Mutations in a minibinder against a DUF2551 protein

The target is a DUF2551 domain-containing protein from Methanosarcinaceae.

Target sequence: MSLKESIMSRLEQFIAADVTGYRKKFLGLFVKVKEFTVGQIHDLLSEEYQVTRNEVASMIGYIQSKVGILKSHKESYKTPTVYTVKDEYVSLINNCLKNVSAI

Starting binder sequence: GKLVQIILDFADVMEELGVEQETQYKVLRYLAPEVAAIFKKGLTDKEIEKETIALVEKYIKKNPHLFKLKQQAEESKRRMMQKVKEVMNQ

The structures and outcomes described here all come from computational prediction, and none has been measured.

The first design changes glycine 1 to tyrosine, aspartate 12 to tryptophan and phenylalanine 39 to lysine in the starting binder, which serves as the parent sequence until a design improves on it. The combination is predicted to be very harmful. In the parent, the binder's Gly1 makes a backbone hydrogen bond to target Glu48, while its Asp12 and Phe39 graze target Lys32 and Glu47, respectively. The mutant cannot be placed reliably on the target, and no single mutation can be blamed.

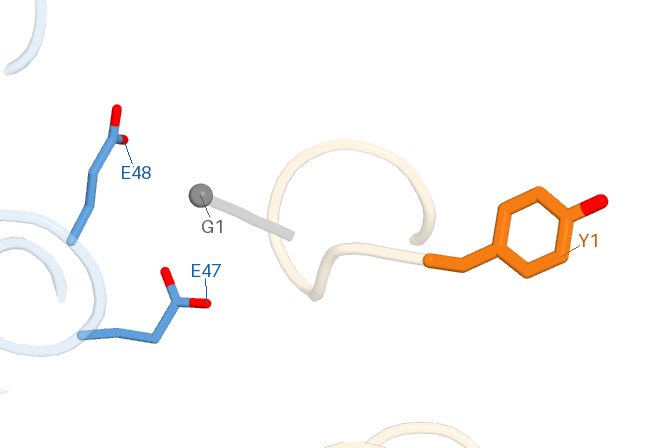
Glycine 1 to tyrosine, overlaid on the parent's pose near target Glu47 and Glu48, with the old residue gray, the new one orange and the target's residues blue. Here and below, any dashes link polar atoms that lie close in one sampled model; the description keeps to bonds found in a majority of the models.

Changing tyrosine 25 to histidine is predicted to be very harmful by itself. Tyr25, in the binder's second helix, rests against target Lys32 and Lys34, whereas histidine yields no dependable complex. The smaller, more polar ring probably covers the hydrocarbon stems of these lysines less well.

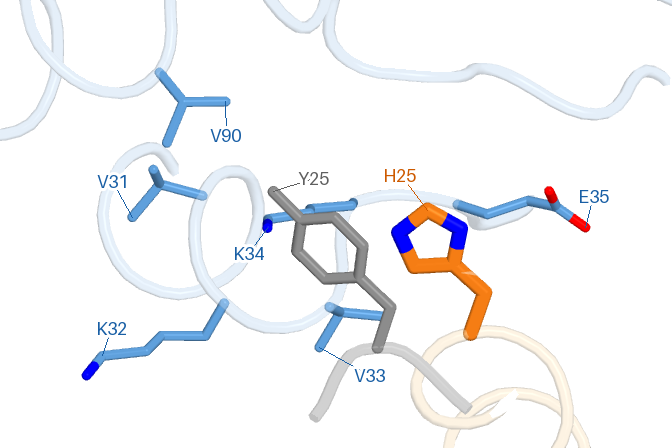
Tyrosine 25 to histidine, beside target Lys32, Val33 and Lys34.

Alanine 32 to leucine is also predicted to do great harm. The binder's Ala32, in the second helix, only brushes target Leu44, and with leucine the binding arrangement becomes uncertain. A light contact need not mean that there is room for a branched side chain.

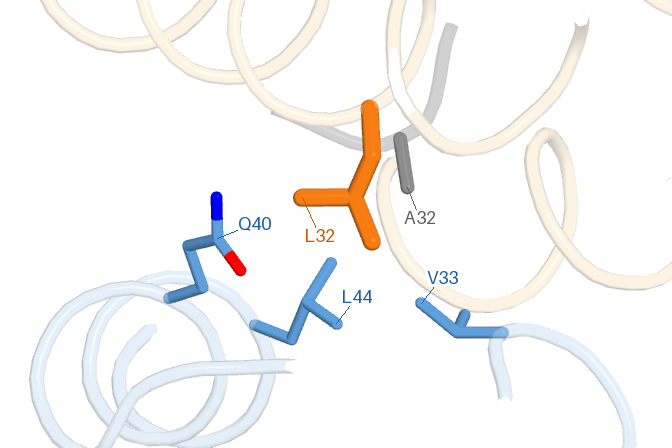
Alanine 32 to leucine, near target Val33, Gln40 and Leu44.

Arginine 29 to glutamine is predicted to be very helpful, and this design becomes the parent sequence. Arg29, in the binder's second helix, lies against target Glu35. Glutamine keeps that contact and adds a hydrogen bond to the backbone of target Val33. A shorter, neutral amide that reaches the main chain appears to suit this site better than a positive charge, despite the acidic neighbor.

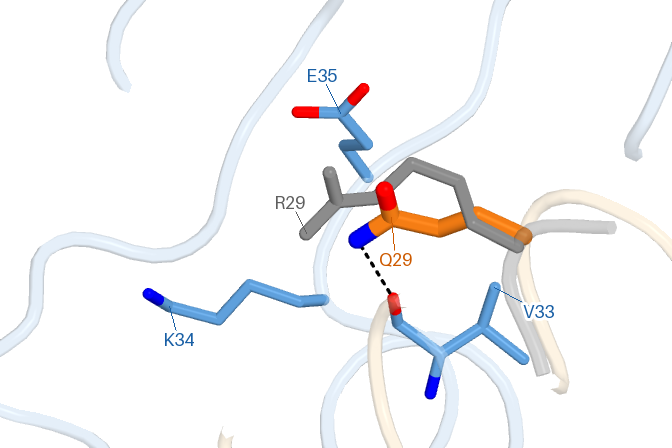
Arginine 29 to glutamine, with target Val33, Lys34 and Glu35.

Glutamine 5 to asparagine is predicted to be harmless but brings no gain, so it is not kept. In the binder's first helix, Gln5 has no lasting contact with the target, and Asn5 only just reaches target Lys25, apparently too lightly to matter.

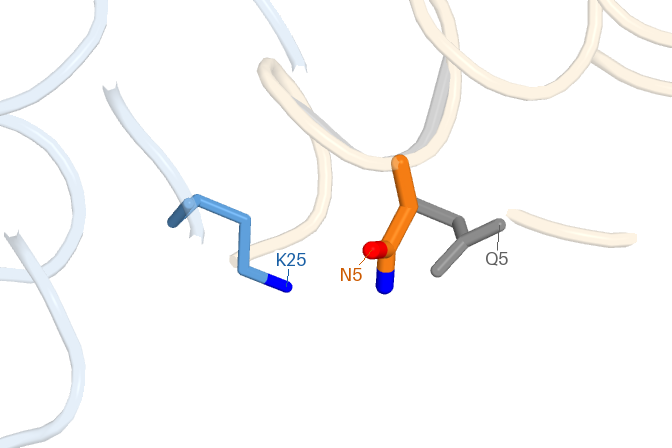
Glutamine 5 to asparagine, beside target Lys25.

Pairing valine 4 to alanine with aspartate 9 to lysine is predicted to be strongly harmful. Both lie in the binder's first helix, where Val4 sits against target Lys25 and Leu29 and Asp9 has no regular partner on the target. The mutant gives no trustworthy complex, and this design alone cannot separate the loss of bulk from the reversal of charge.

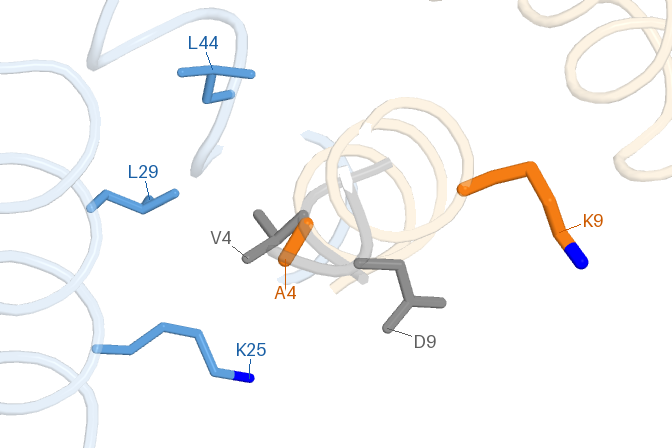
Valine 4 to alanine and aspartate 9 to lysine, overlaid on the parent's pose near target Lys25, Leu29 and Leu44.

Valine 4 to alanine, now with alanine 11 to glycine and glutamate 20 to lysine, is predicted to be helpful, and all three enter the parent sequence. The binder's Ala4 still meets target Lys25 and Leu29, its Gly11 loses most of alanine's contact with target Lys32, and its loop position 20 stays out of the interface. Elsewhere, binder Leu3 gains a backbone hydrogen bond to target Glu47, and binder Asp12 forms a salt bridge with target Lys32. Smaller residues may let the first helix settle more favorably, although the credit cannot be divided. Since alanine is acceptable here, suspicion for the preceding result shifts toward the lysine at binder position 9.

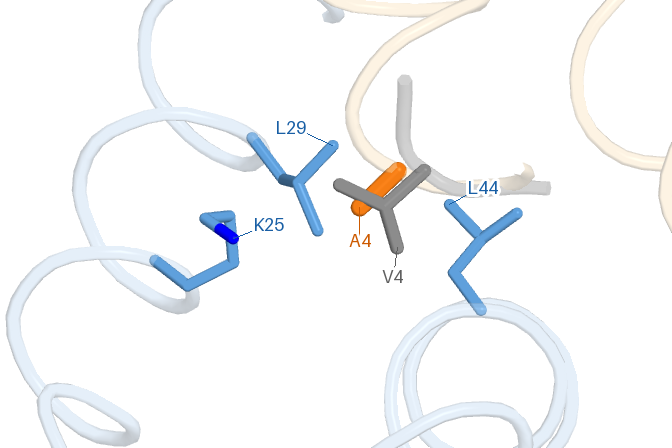
Valine 4 to alanine, with target Lys25, Leu29 and Leu44.

Glycine 1 to lysine together with glycine 11 to tyrosine is predicted to be very harmful. The binder's Gly1 hydrogen bonds through its backbone to target Glu48, and its Gly11 skims target Lys32. No reliable placement emerges for the mutant. A large ring at position 11 could crowd that target lysine, but either mutation may be responsible.

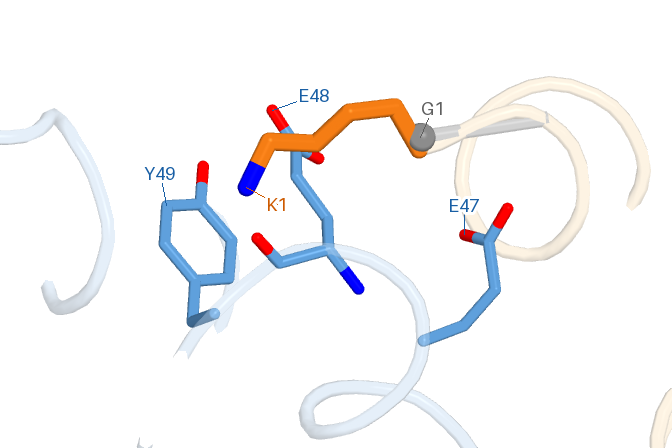
Glycine 1 to lysine, overlaid on the parent's pose near target Glu47, Glu48 and Tyr49.

A design with alanine 4 to serine, alanine 36 to leucine and phenylalanine 39 to tryptophan is predicted to be highly harmful. Binder Ser4 retains contact with target Leu29 but not Lys25. In the binder's second helix, Leu36 and Trp39 press on target Asp43 and Glu47, respectively, which their predecessors hardly reached. More contact is not necessarily better, since covering carboxylates with nonpolar groups can carry a cost, as can placing a hydroxyl against a leucine.

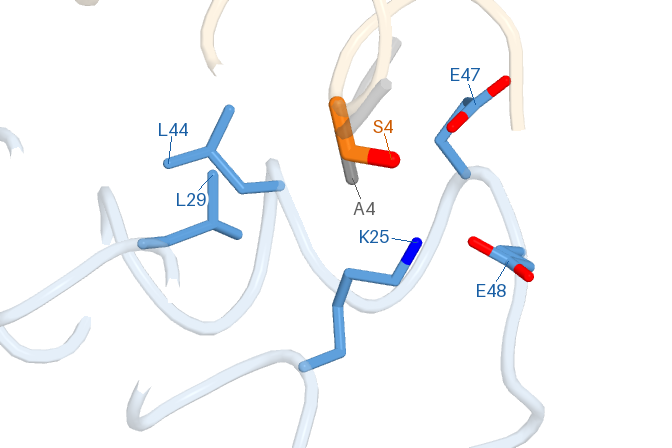
Alanine 4 to serine, near target Lys25, Leu29 and Leu44.

Lysine 2 to serine, leucine 3 to serine and alanine 32 to leucine are together predicted to be very harmful. The binder's Ser2 and Ser3 hydrogen bond to target Glu48 and Glu47, respectively, and its Leu32 reaches target Val33, Gln40 and Leu44. However, the packing of binder Leu3 on target Leu44 is gone, as are the contacts of binder Gly1, Leu28 and Gln29 with target Glu48, Val33 and Glu35, in that order. The new polar bonds seem a poor exchange, and Leu32, already unfavorable alone, may displace its neighbors.

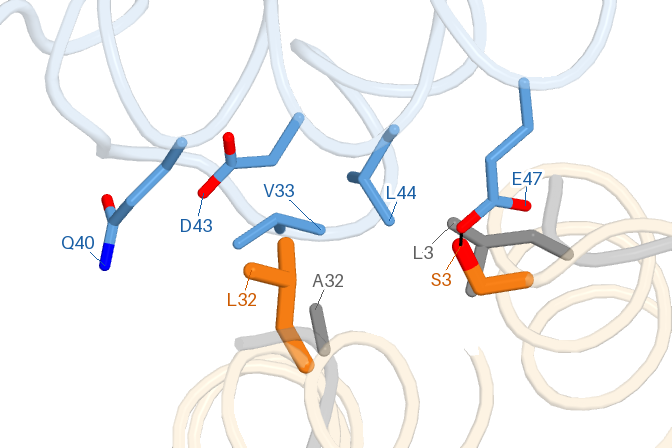
Leucine 3 to serine and alanine 32 to leucine, with target Val33, Gln40, Leu44 and Glu47.

Reverting alanine 4 to valine, lysine 20 to glutamate and glutamine 29 to arginine is predicted to do substantial harm. Binder Val4 touches the same residues as alanine, and position 20 remains uninvolved. Binder Arg29 forms a salt bridge with target Glu35 but gives up the hydrogen bond to target Val33, and binder Leu3 loses its backbone bond to target Glu47. This agrees with the earlier preference for glutamine and suggests that the salt bridge does not repay those losses.

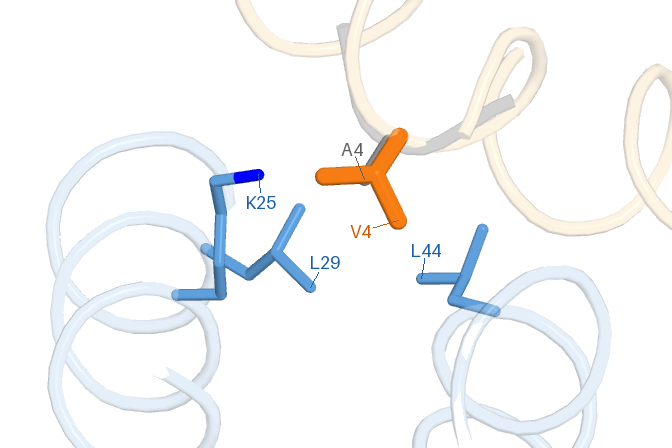
Alanine 4 to valine, with target Lys25, Leu29 and Leu44.

Leucine 28 to methionine with lysine 40 to glutamate, both in the second helix, is predicted to be very harmful. Binder Leu28 spans target Lys32 and Val33, but methionine touches only the lysine. The salt bridge from binder Lys40 to target Asp43 gives way to two neighboring negative charges. Binder Ala4 and Gln29 also lose packing, so repulsion and a looser fit may both contribute.

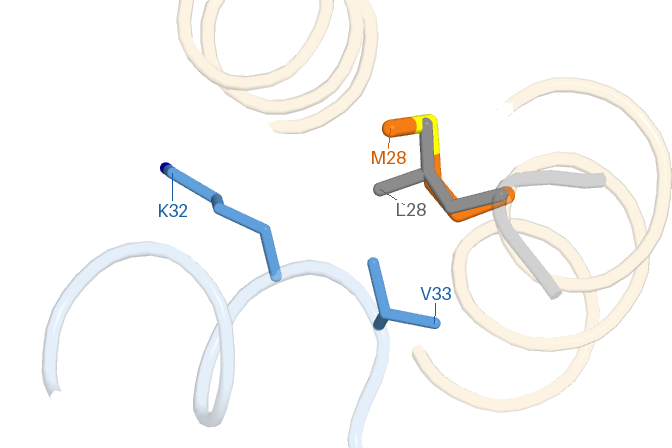
Leucine 28 to methionine, beside target Lys32 and Val33.

Combining glycine 11 to glutamine, tyrosine 25 to aspartate and lysine 40 to arginine is predicted to be severely harmful. In the parent these residues meet target Lys32, Lys34 and Asp43, while the mutant has no well-defined position. Loss of the tyrosine is a plausible cause given the histidine result, and a negative charge in its place does not rescue this design despite the nearby lysines.

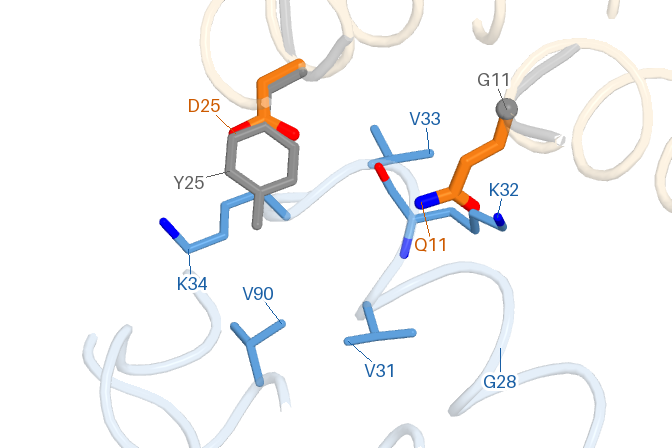
Tyrosine 25 to aspartate and glycine 11 to glutamine, overlaid on the parent's pose near target Gly28, Lys32 and Lys34.

Glycine 11 to alanine, isoleucine 48 to lysine and lysine 68 to asparagine are predicted to be harmless as a group, and with no gain the parent sequence stands. Binder Ala11 leans on target Lys32 again, while binder Asp12 loses its salt bridge to that residue, perhaps an even trade. Binder positions 48, in the third helix, and 68, in a loop, make no consistent target contact before or after.

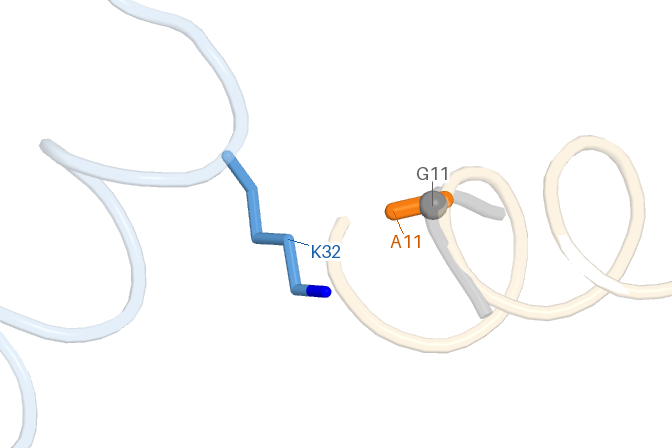
Glycine 11 to alanine, beside target Lys32.

Isoleucine 7 to methionine with leucine 28 to valine is predicted to be very harmful. The binder's Ile7 covers target Leu29, and its Leu28 covers target Lys32 and Val33. The mutant complex is too uncertain to interpret. Both replacements are hydrophobic, which suggests that this surface also selects for shape and reach.

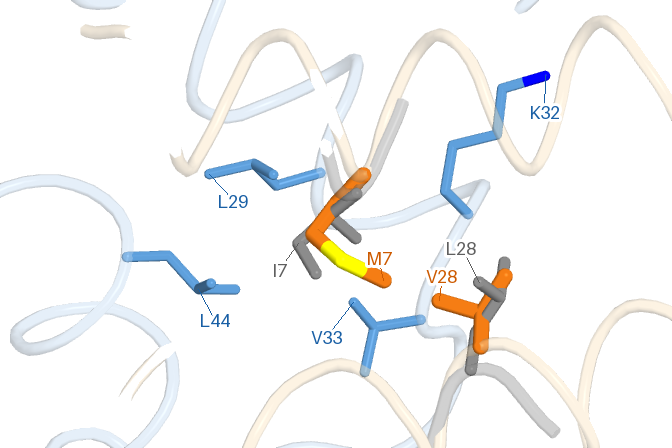
Leucine 28 to valine and isoleucine 7 to methionine, with target Leu29, Lys32, Val33 and Leu44.

Isoleucine 7 to leucine, on its own, is predicted to be strongly harmful. Binder Leu7 keeps the contact with target Leu29 and adds one with target Leu44, but the backbone hydrogen bond from binder Leu3 to target Glu47 disappears. Moving the branch point of the side chain may be enough to shift the start of the first helix.

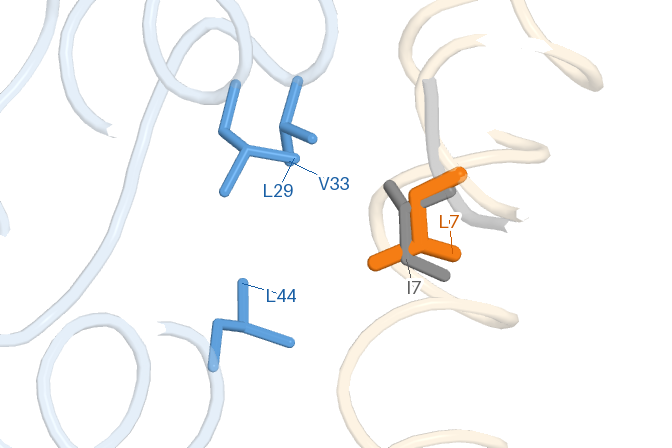
Isoleucine 7 to leucine, with target Leu29, Val33 and Leu44.

A design carrying leucine 3 to glutamine, alanine 4 to glycine and tyrosine 25 to glutamine is predicted to do great harm. In the parent, binder Leu3 lies on target Leu44 and Glu47, binder Ala4 on target Lys25 and Leu29, and binder Tyr25 on target Lys32 and Lys34. No credible complex remains, probably because each mutation removes nonpolar surface.

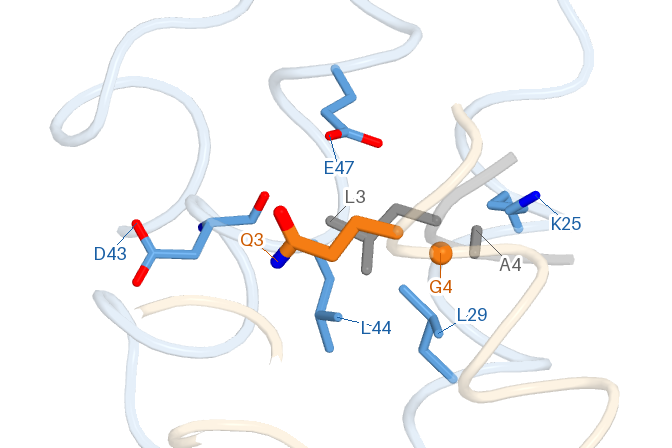
Leucine 3 to glutamine and alanine 4 to glycine, near target Lys25, Leu29, Leu44 and Glu47.

Leucine 3 to proline, leucine 8 to glycine and alanine 32 to serine are likewise predicted to be very harmful. The parent's Leu8 nestles among target Lys25, Leu29 and Lys32, and its Leu3 and Ala32 border target Leu44. The mutant's placement is unresolved. Proline lacks the amide hydrogen that the backbone bond to target Glu47 may require, while glycine removes a side chain and tends to weaken helices.

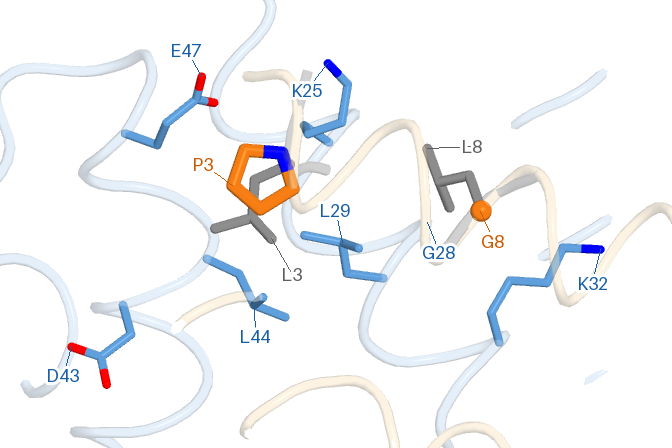
Leucine 8 to glycine and leucine 3 to proline, overlaid on the parent's pose near target Lys25, Leu29, Lys32, Leu44 and Glu47.

Glutamine 5 to asparagine with glutamine 24 to arginine is predicted to be helpful, and both are kept. Binder Asn5 now hydrogen bonds to target Lys25, whereas position 24, in the binder's second helix, has no stable target contact with either side chain. Binder Leu8 extends onto target Gly28 and binder Glu15 forms a salt bridge with target Lys32, although binder Gln29 loses its packing against target Val33. Asparagine alone made no difference in an earlier parent, so the gain may depend on an indirect effect of Arg24 or on the mutations adopted in between.

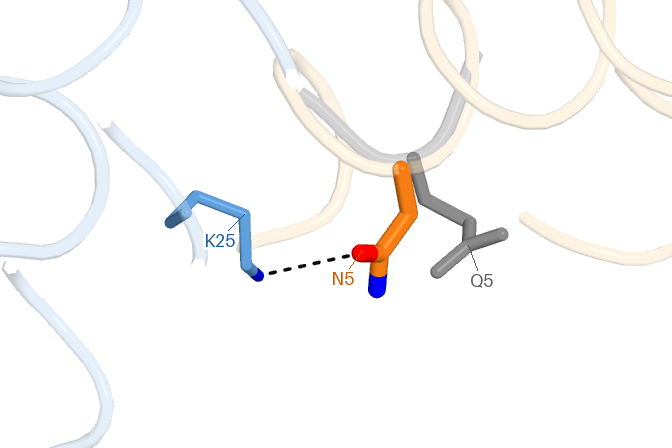
Glutamine 5 to asparagine, shown with target Lys25.

This design is the best overall, with a confidently modelled interface and a large predicted improvement over the start. It carries valine 4 to alanine, glutamine 5 to asparagine, alanine 11 to glycine, glutamate 20 to lysine, glutamine 24 to arginine and arginine 29 to glutamine.

Final binder sequence: GKLANIILDFGDVMEELGVKQETRYKVLQYLAPEVAAIFKKGLTDKEIEKETIALVEKYIKKNPHLFKLKQQAEESKRRMMQKVKEVMNQ

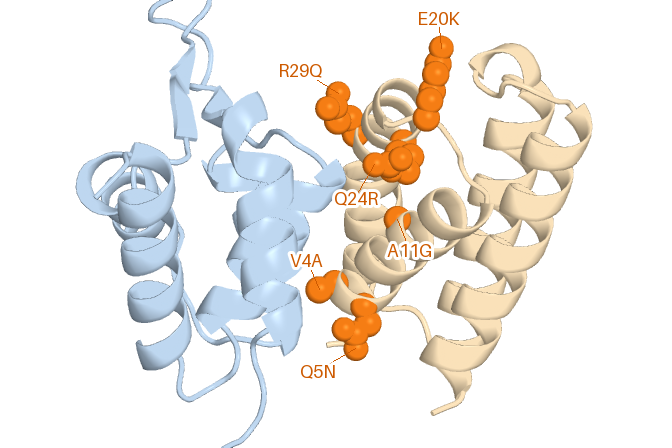
The whole final complex, with the target pale blue, the binder pale orange and the side chains that differ from the start as orange spheres.

The predictions favor a binder whose first two helices lay closely fitted nonpolar side chains over target Leu29, Val33 and Leu44 and the adjoining lysines. On the binder, this means leucine at positions 3, 8 and 28, isoleucine at 7 and tyrosine at 25, with small residues at 4, 11 and 32. Among polar contacts, the clearest preference is for binder Gln29, which bonds to the backbone of target Val33. The favored design also pairs binder Asn5 with target Lys25, binder Asp12 and Glu15 with target Lys32, binder Lys40 with target Asp43, and the binder's amino-terminal backbone with target Glu47 and Glu48.

Single mutations argue against leucine at binder positions 7 and 32, histidine at 25 and arginine at 29. Combined mutations argue, less conclusively, against replacing the binder's Gly1, making its hydrophobic contacts polar, adding bulk at 36 and 39, or placing an acid opposite target Asp43. In these predictions, extra contact tends not to help when it disturbs the existing packing and backbone hydrogen bonds.